# Sequence variation at a minibinder's interface with a thiamine-binding protein domain

The starting design is a minibinder of 94 residues that sits against its target, a thiamine-binding protein domain-containing protein, by way of one strand and one helix. All structures and outcomes described here are computed predictions, and none has been tested experimentally.

Target sequence: MANALVSIQILPRTPEGESVIPYVDRAIDIIKASGVPYRVAPLETTMEGELGALLAVVQQMNEAMTELGCPSVISQIKIYYNPGEGASMDRLLEKYPDGR

Starting design: GGPLYIDVGMYNNSPETAEEFVLVILLVMAVFGGLDESYADNLKKLRKSARVRGNRVVIEFKNGTFVVVYKDSPEEAERAKEKFERKVEERKSQ

Predicted structure:
Amino acid sequence: MANALVSIQILPRTPEGESVIPYVDRAIDIIKASGVPYRVAPLETTMEGELGALLAVVQQMNEAMTELGCPSVISQIKIYYNPGEGASMDRLLEKYPDGR
Amino acid sequence: GGPLYIDVGMYNNSPETAEEFVLVILLVMAVFGGLDESYADNLKKLRKSARVRGNRVVIEFKNGTFVVVYKDSPEEAERAKEKFERKVEERKSQ
């Protein structure tokens, strides 16, 4: 059923120049609340699901940064879309079971 | 067509918000992902340029967003750019 992988590195500018970490944590909580399969990595978080649903999560993550007072947000996003064969993080990573 | 690989750089510095950003991604996915939805008025409004760099089509939008669509060859990238530009022209035809 999943037809896409979407990774996002969200880079908000903080309102007072403080650490981005609590802001990124809030963005990841939005991914958690969405219920999509996801995997947090050091530079980005990858989500798996239907493309439209994943892009809705991206939108919510960006809106949350604005609501928290961030004057600007950079997002670096990669999309893999395969409606014919589908998309699976587990399948792509099966030969690297411990990430190595 | 097969699977689609896209990089997106998004800069949101205005209250127009993330909705416009997602629209840009959806427009690109409609053109290259086999979706037949019409976004012509939005494409004309938002697109700044499209050009080929090697195997990539680099699309810049007026709101500062850029999208990179990866193809298998420079020839495929050129055809993809031409397809994108044709869709823009067809949608805005009077």

The binder's first strand runs antiparallel to a strand of the target. Backbone hydrogen bonds join binder L4, I6, V8, M10 and N12 to target Y81, I79, I77, S75 and V73, respectively. Side chains add to this pairing: binder P3 and Y5 rest against target Y80, binder D7 forms a salt bridge with target K78, and binder Y11 lies against target S72 and I74.

The binder's first helix covers an adjoining target helix. Binder A18, E19 and V22 gather around target Q59, with E19 close to the like charge of target E63. Further along, binder I25 and L26 meet target L55, and binder M29 reaches both L51 and Y81 of the target.

## The strand end at target Y81 and a binder loop

Computational assessment of L4I places it below the running best, here the starting design. Binder position 4, at the beginning of the first strand, keeps its backbone hydrogen bond with target Y81, and the isoleucine adds packing against that tyrosine. The contacts therefore do not explain the decline, and an added contact evidently need not mean a better design. L4 is retained.

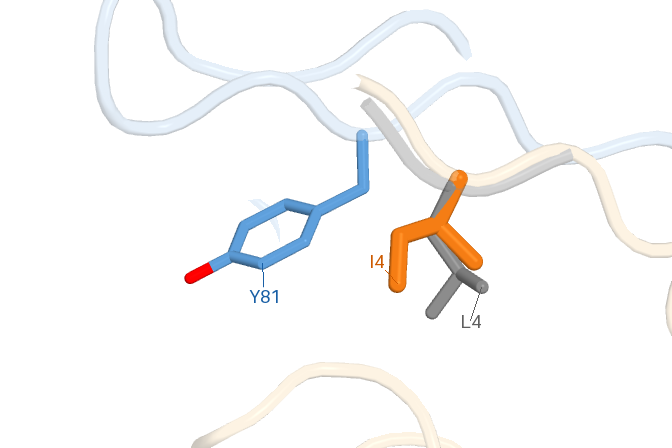
The binder mutation L4I is shown beside target Y81, with the old side chain in gray, the new one in orange and the target residue in blue. Throughout, dashed lines are the polar contacts of just the one model drawn; some don't hold up in repeat predictions, and the text doesn't count them.

Once L4V is in the sequence, affinity is predicted to be lower than that of the starting design. The backbone bond to target Y81 again survives, and binder L35 now leans on that tyrosine. Valine, like isoleucine, branches next to the backbone, and that shape may suit these particular surroundings less well than leucine does, although no lost contact confirms it. The mutation is set aside.

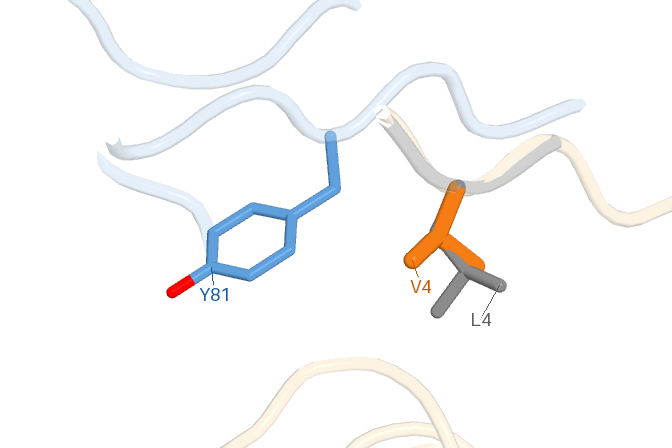
The binder mutation L4V is shown with target Y81.

With R47A introduced, the predicted affinity of the binder for the target rises. Position 47 lies in a binder loop, and neither arginine nor alanine makes a lasting contact with the target. Removing a long, charged side chain may act indirectly through the binder's own conformation, but the interface offers no explanation. R47A is carried forward in the running best.

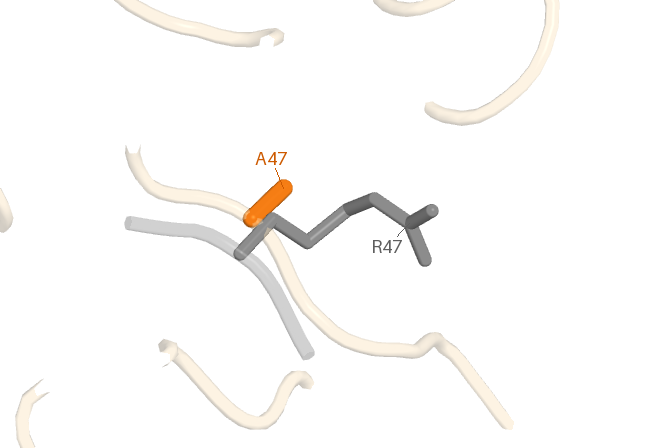
The binder mutation R47A is shown, with no target residue near enough to be drawn.

## The helix face

Where P15I+E19D+L26K is made, the binder's modelled affinity slips. All three mutations lie in its first helix. P15 rests against target T66 and E19 against target Q59, whereas I15 and the shorter D19 only graze those partners. K26 keeps the contact with target L55, but brings a charge to a hydrophobic surface. Elsewhere, binder F21 gains packing on target S75 and I77, while binder M10 loses its packing on target S75 and binder Y11 parts from target S72 and I74. This suggests a shift that spreads from helix to strand, though no single mutation can be blamed. None is kept.

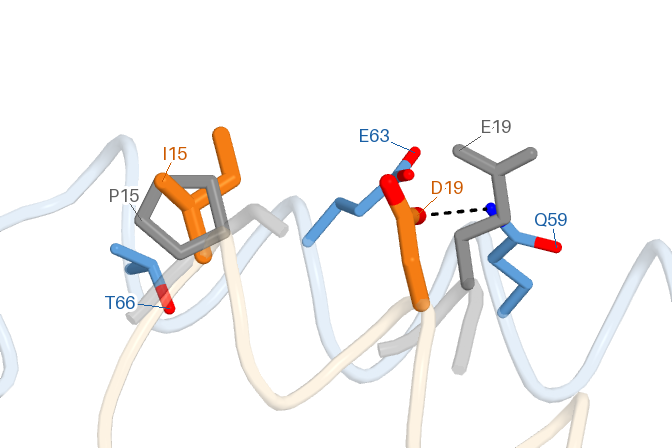
The binder mutations P15I and E19D are shown with target Q59, E63 and T66.

If M29S is made, the binder is expected to bind the target far worse than the running best does. The methionine extends from the binder helix to both L51 in the target helix and Y81 in the target strand. Serine scarcely reaches L51 and gives up Y81, and new packing of binder L4 against that tyrosine does not compensate. The likely reason is that a short, polar side chain cannot fill the hydrophobic space between the two target elements. M29 stays.

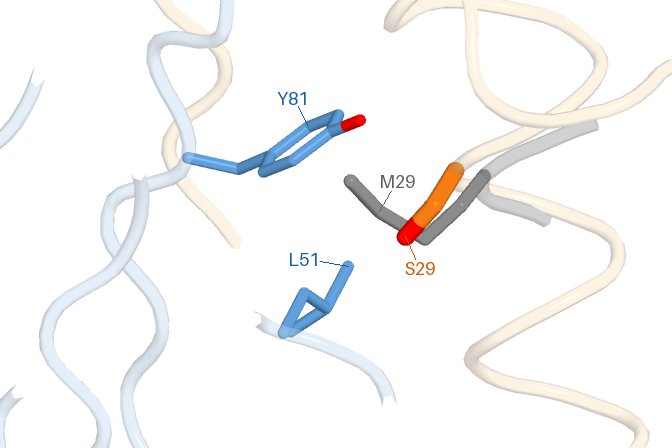
The binder mutation M29S is shown with target L51 and Y81.

For E19H, the predicted effect on binding is neutral. The glutamate on the binder helix lies against target Q59, which the histidine only brushes. Either this contact contributes little, or its weakening is offset by removing a negative charge near target E63. The running best remains the design carrying R47A alone.

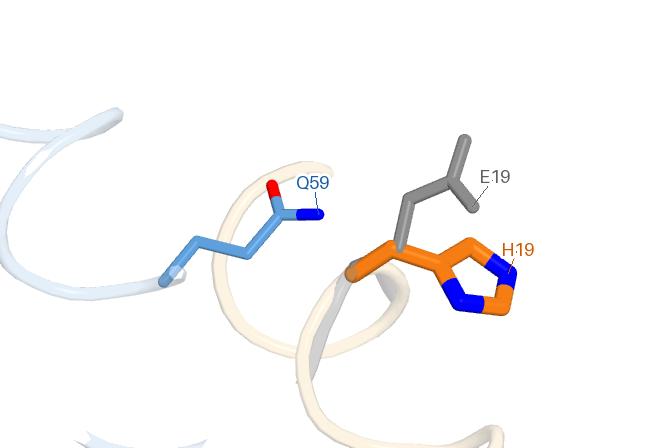
The binder mutation E19H is shown with target Q59.

## Along the paired strands

Modelling of G9T+F66Y against the target places it above the running best. G9, in the binder's first strand, has only a marginal contact with target S75, whereas T9 both hydrogen-bonds to target Q76 and packs against it. Threonine also favors a strand conformation much more than glycine does. Binder position 66, in the fourth strand, has no sustained target contact as either phenylalanine or tyrosine. T9 thus offers the more visible explanation, but the two contributions are not separated. Both mutations join R47A.

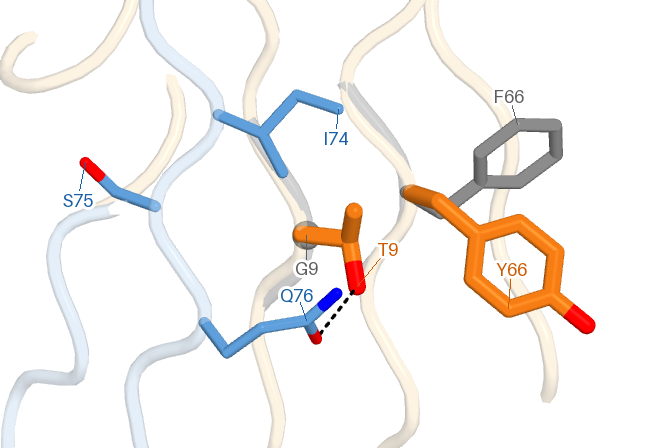
The binder mutations G9T and F66Y are shown with target I74, S75 and Q76.

Once D7E+E19L is in the sequence, computed affinity is essentially unchanged. On the binder strand, the longer E7 loses the salt bridge that D7 makes with target K78 and only skims target I77 and K78. On the helix, L19 settles against target Q59, which E19 hardly reaches in the running best, and binder Y5 gains packing on target I79. Losses and gains may cancel, or each may be small. Neither mutation is adopted.

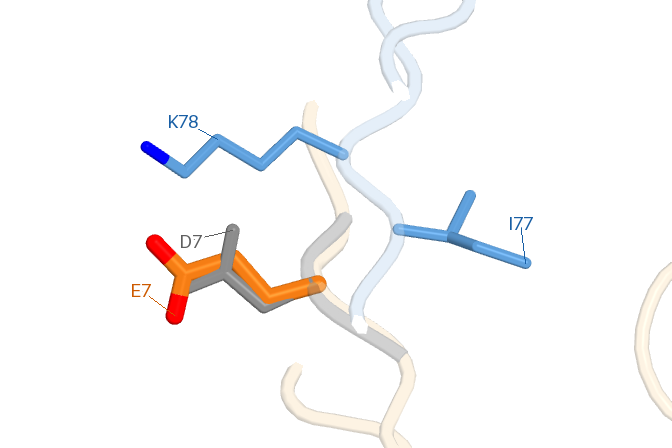
The binder mutation D7E is shown with target I77 and K78.

With L4I introduced into the running best, which now carries G9T+R47A+F66Y, predicted affinity holds steady. As before, the isoleucine keeps the backbone bond to target Y81 and adds packing against it, and this time binder M29 also gains contact with target I79. The same mutation is unfavorable in the starting design, so its effect appears to depend on the rest of the sequence. The running best keeps L4.

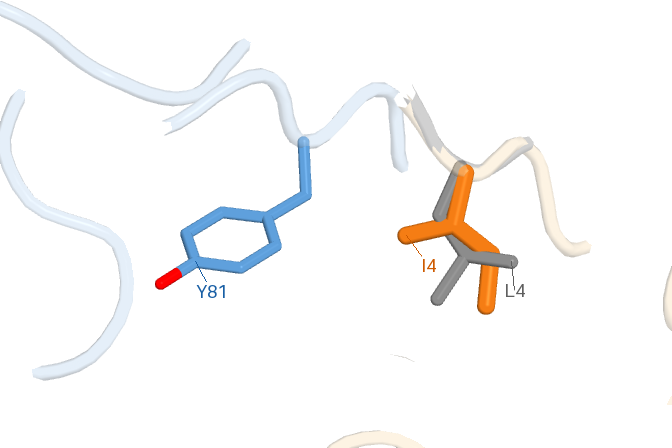
The binder mutation L4I is shown with target Y81.

Where P3F+I6E+E19Q is made, predicted affinity falls steeply. In the running best, binder P3 lies against target Y80 and N82, binder I6 pairs through its backbone with target I79, and binder E19 grazes target Q59. The mutant cannot be placed reliably on the target, so its contacts cannot be interpreted. One plausible cause is the charge of E6 opposite the hydrophobic I79, but the bulky F3 or the combination as a whole could also be responsible. All three mutations are discarded.

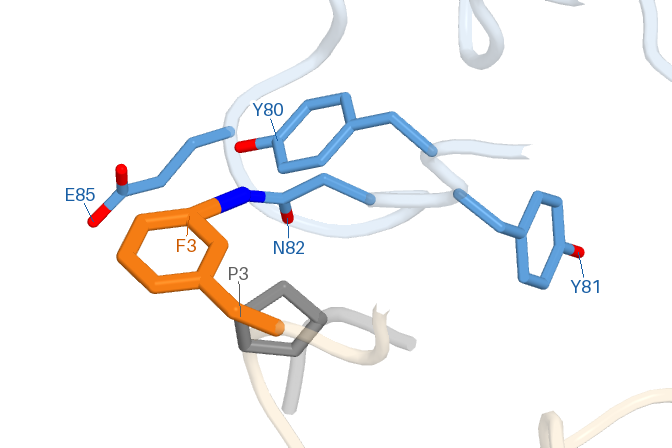
The binder mutation P3F is shown with target Y80, Y81, N82 and E85.

If M10L is made, the binder is expected to bind less well. Both residues at this strand position form the backbone bond to target S75 and lie against target S75 and I77, so the contacts do not distinguish them. The flexible, unbranched methionine may follow this surface more closely than leucine can. M10 is retained.

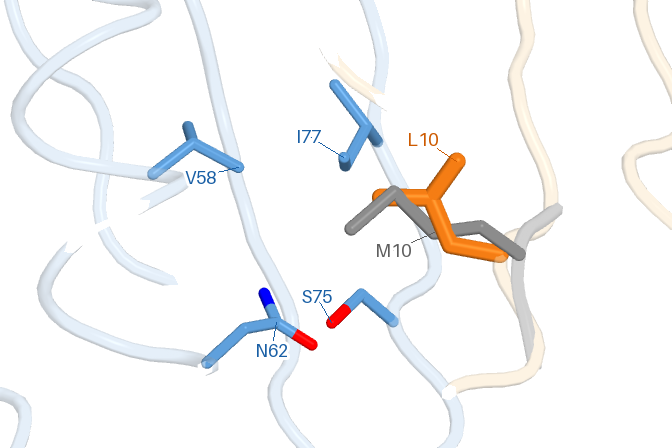
The binder mutation M10L is shown with target V58, N62, S75 and I77.

The computed effect of P3S+N13D on binding is about neutral. These mutations fall in the loops at either end of the binder's first strand. S3 preserves the proline's contacts with target Y80 and N82. D13, like the asparagine, sits at the fringe of target P71 and S72, and it also brushes target T66. The salt bridge from binder D7 to target K78 is lost, again without a net penalty, which suggests that it is not essential. The running best is unchanged.

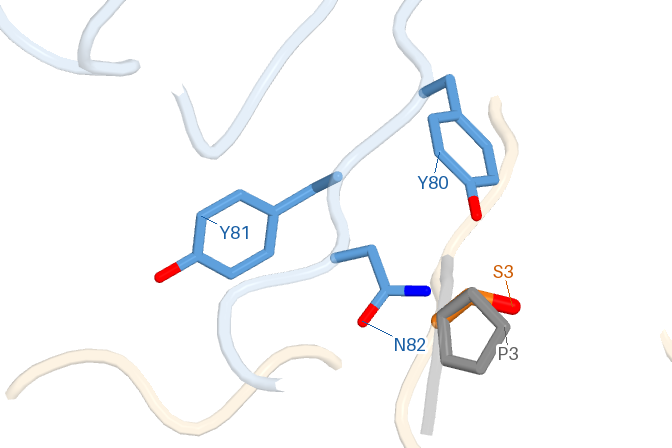
The binder mutation P3S is shown with target Y80, Y81 and N82.

The prediction for L4Y places it below the running best. The new tyrosine maintains the backbone bond with target Y81 and adds packing against it, but further along the strand binder M10 loses its packing on target S75. A large ring at one end may disturb the seating of the rest of the strand. The mutation is not taken forward.

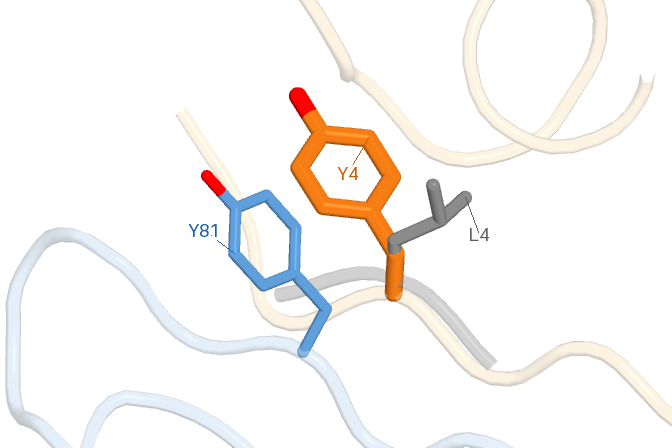
The binder mutation L4Y is shown with target Y81.

## The binder sheet and its junction with the helix

Once T65I is in the sequence, predicted affinity is higher. Binder position 65, in the fourth strand, has no persistent contact with the target before or after the mutation, yet the interface rearranges. Binder V8, N12 and F21 gain packing on target I77, V73 and L55, respectively, while binder M10, Y11 and P15 lose theirs on target I77, S72 and T66. A more hydrophobic residue may alter the binder's internal packing and hence the way it presents its strand and helix. T65I enters the running best.

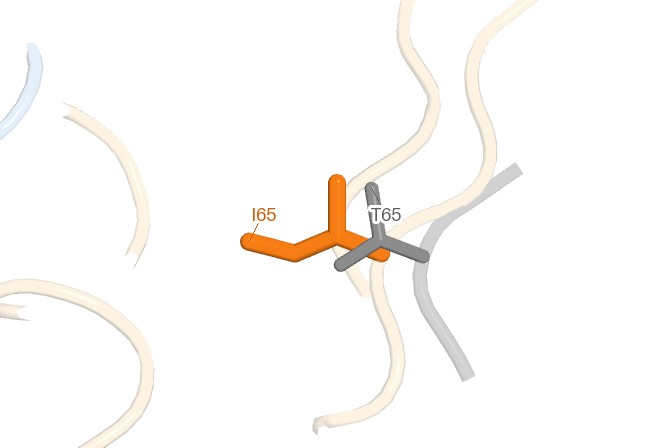
The binder mutation T65I is shown, with no target residue close enough to appear.

With L4I+Y5T+I25V introduced, modelled affinity rises. On the binder strand, I4 adds packing on target Y81 to the existing backbone bond, and T5 lies against target K78 in place of the tyrosine's contact with target Y80. On the helix, the smaller V25 preserves the isoleucine's contacts with target L55 and I79. Binder I6 gains packing on target I79, while binder V8 and N12 give up the packing they acquired with T65I. Since L4I alone gives no gain in either earlier background, the benefit probably involves its companions or the changed context. All three mutations are carried forward.

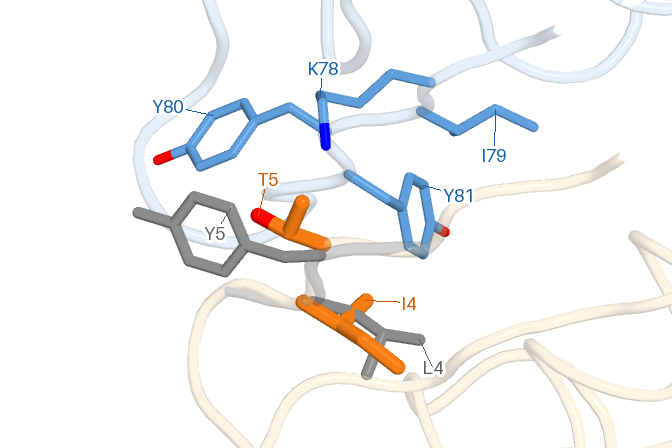
The binder mutations L4I and Y5T are shown with target K78, I79, Y80 and Y81.

Where M10Y+K45N is made, the binder's expected affinity drops. Y10 reproduces the methionine's backbone bond to target S75 and its packing on target N62 and S75. Position 45, in the binder's second helix, makes no stable target contact in either form. The contacts leave the result unexplained. A poorer fit of the rigid ring would agree with the outcome of M10L, although K45N may contribute. Neither mutation is kept.

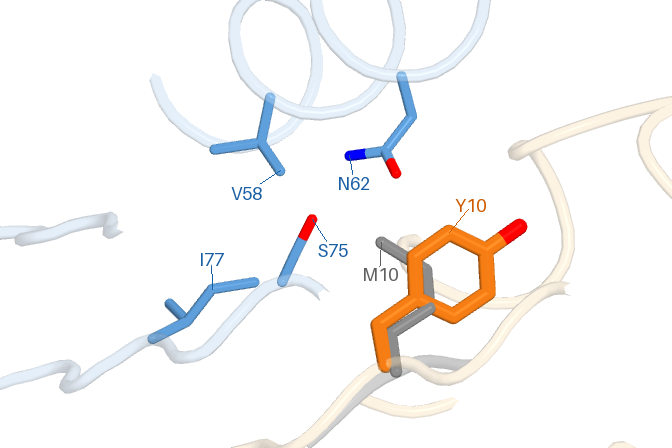
The binder mutation M10Y is shown with target V58, N62, S75 and I77.

## The interface as a whole

The best design overall carries L4I+Y5T+G9T+I25V+R47A+T65I+F66Y. It is predicted to bind far better than the starting design, and its interface is modelled with confidence.

Final design: GGPITIDVTMYNNSPETAEEFVLVVLLVMAVFGGLDESYADNLKKLAKSARVRGNRVVIEFKNGIYVVVYKDSPEEAERAKEKFERKVEERKSQ

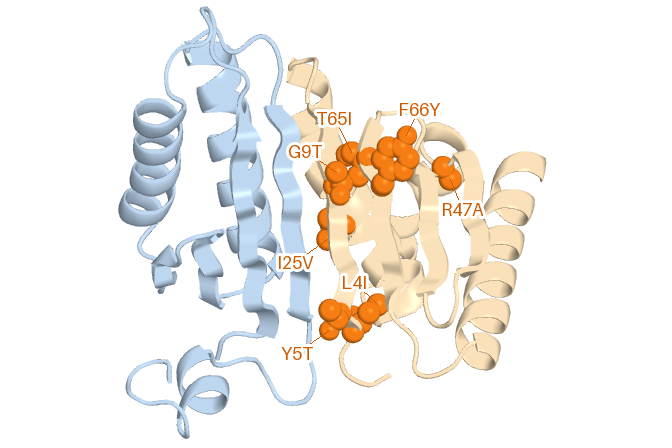
The whole final complex is shown with the target in pale blue, the binder in pale orange and the side chains that differ from the start as orange spheres.

The predictions favor a binder that pairs with the target strand from V73 to Y81 through the backbone of its positions 4, 6, 8, 10 and 12, with hydrophobic side chains at 4, 6, 8 and 10. Methionine is preferred at 10, even over leucine. Position 4 suits leucine, or isoleucine in the company of T5 and V25. Threonine at 9 is favored together with binder Y66, although its hydrogen bond to target Q76 is not among the final contacts. Binder D7 retains its salt bridge with target K78, but designs lacking that bridge fare about as well.

On the binder helix, the favored surface is hydrophobic: F21, V22, V25 and L26 surround target L55, and the long side chain of M29 reaches target I79 and Y81. Binder position 19 is more permissive, accepting histidine, or leucine alongside D7E. Away from the interface, alanine at binder position 47 and isoleucine at 65 each improve predicted binding.

The predictions argue against a small polar residue at binder position 29, valine or tyrosine at 4, and a branched or, less certainly, aromatic replacement at 10. They also caution against charges at 6 and 26, opposite target I79 and L55, though that evidence comes only from combined mutations.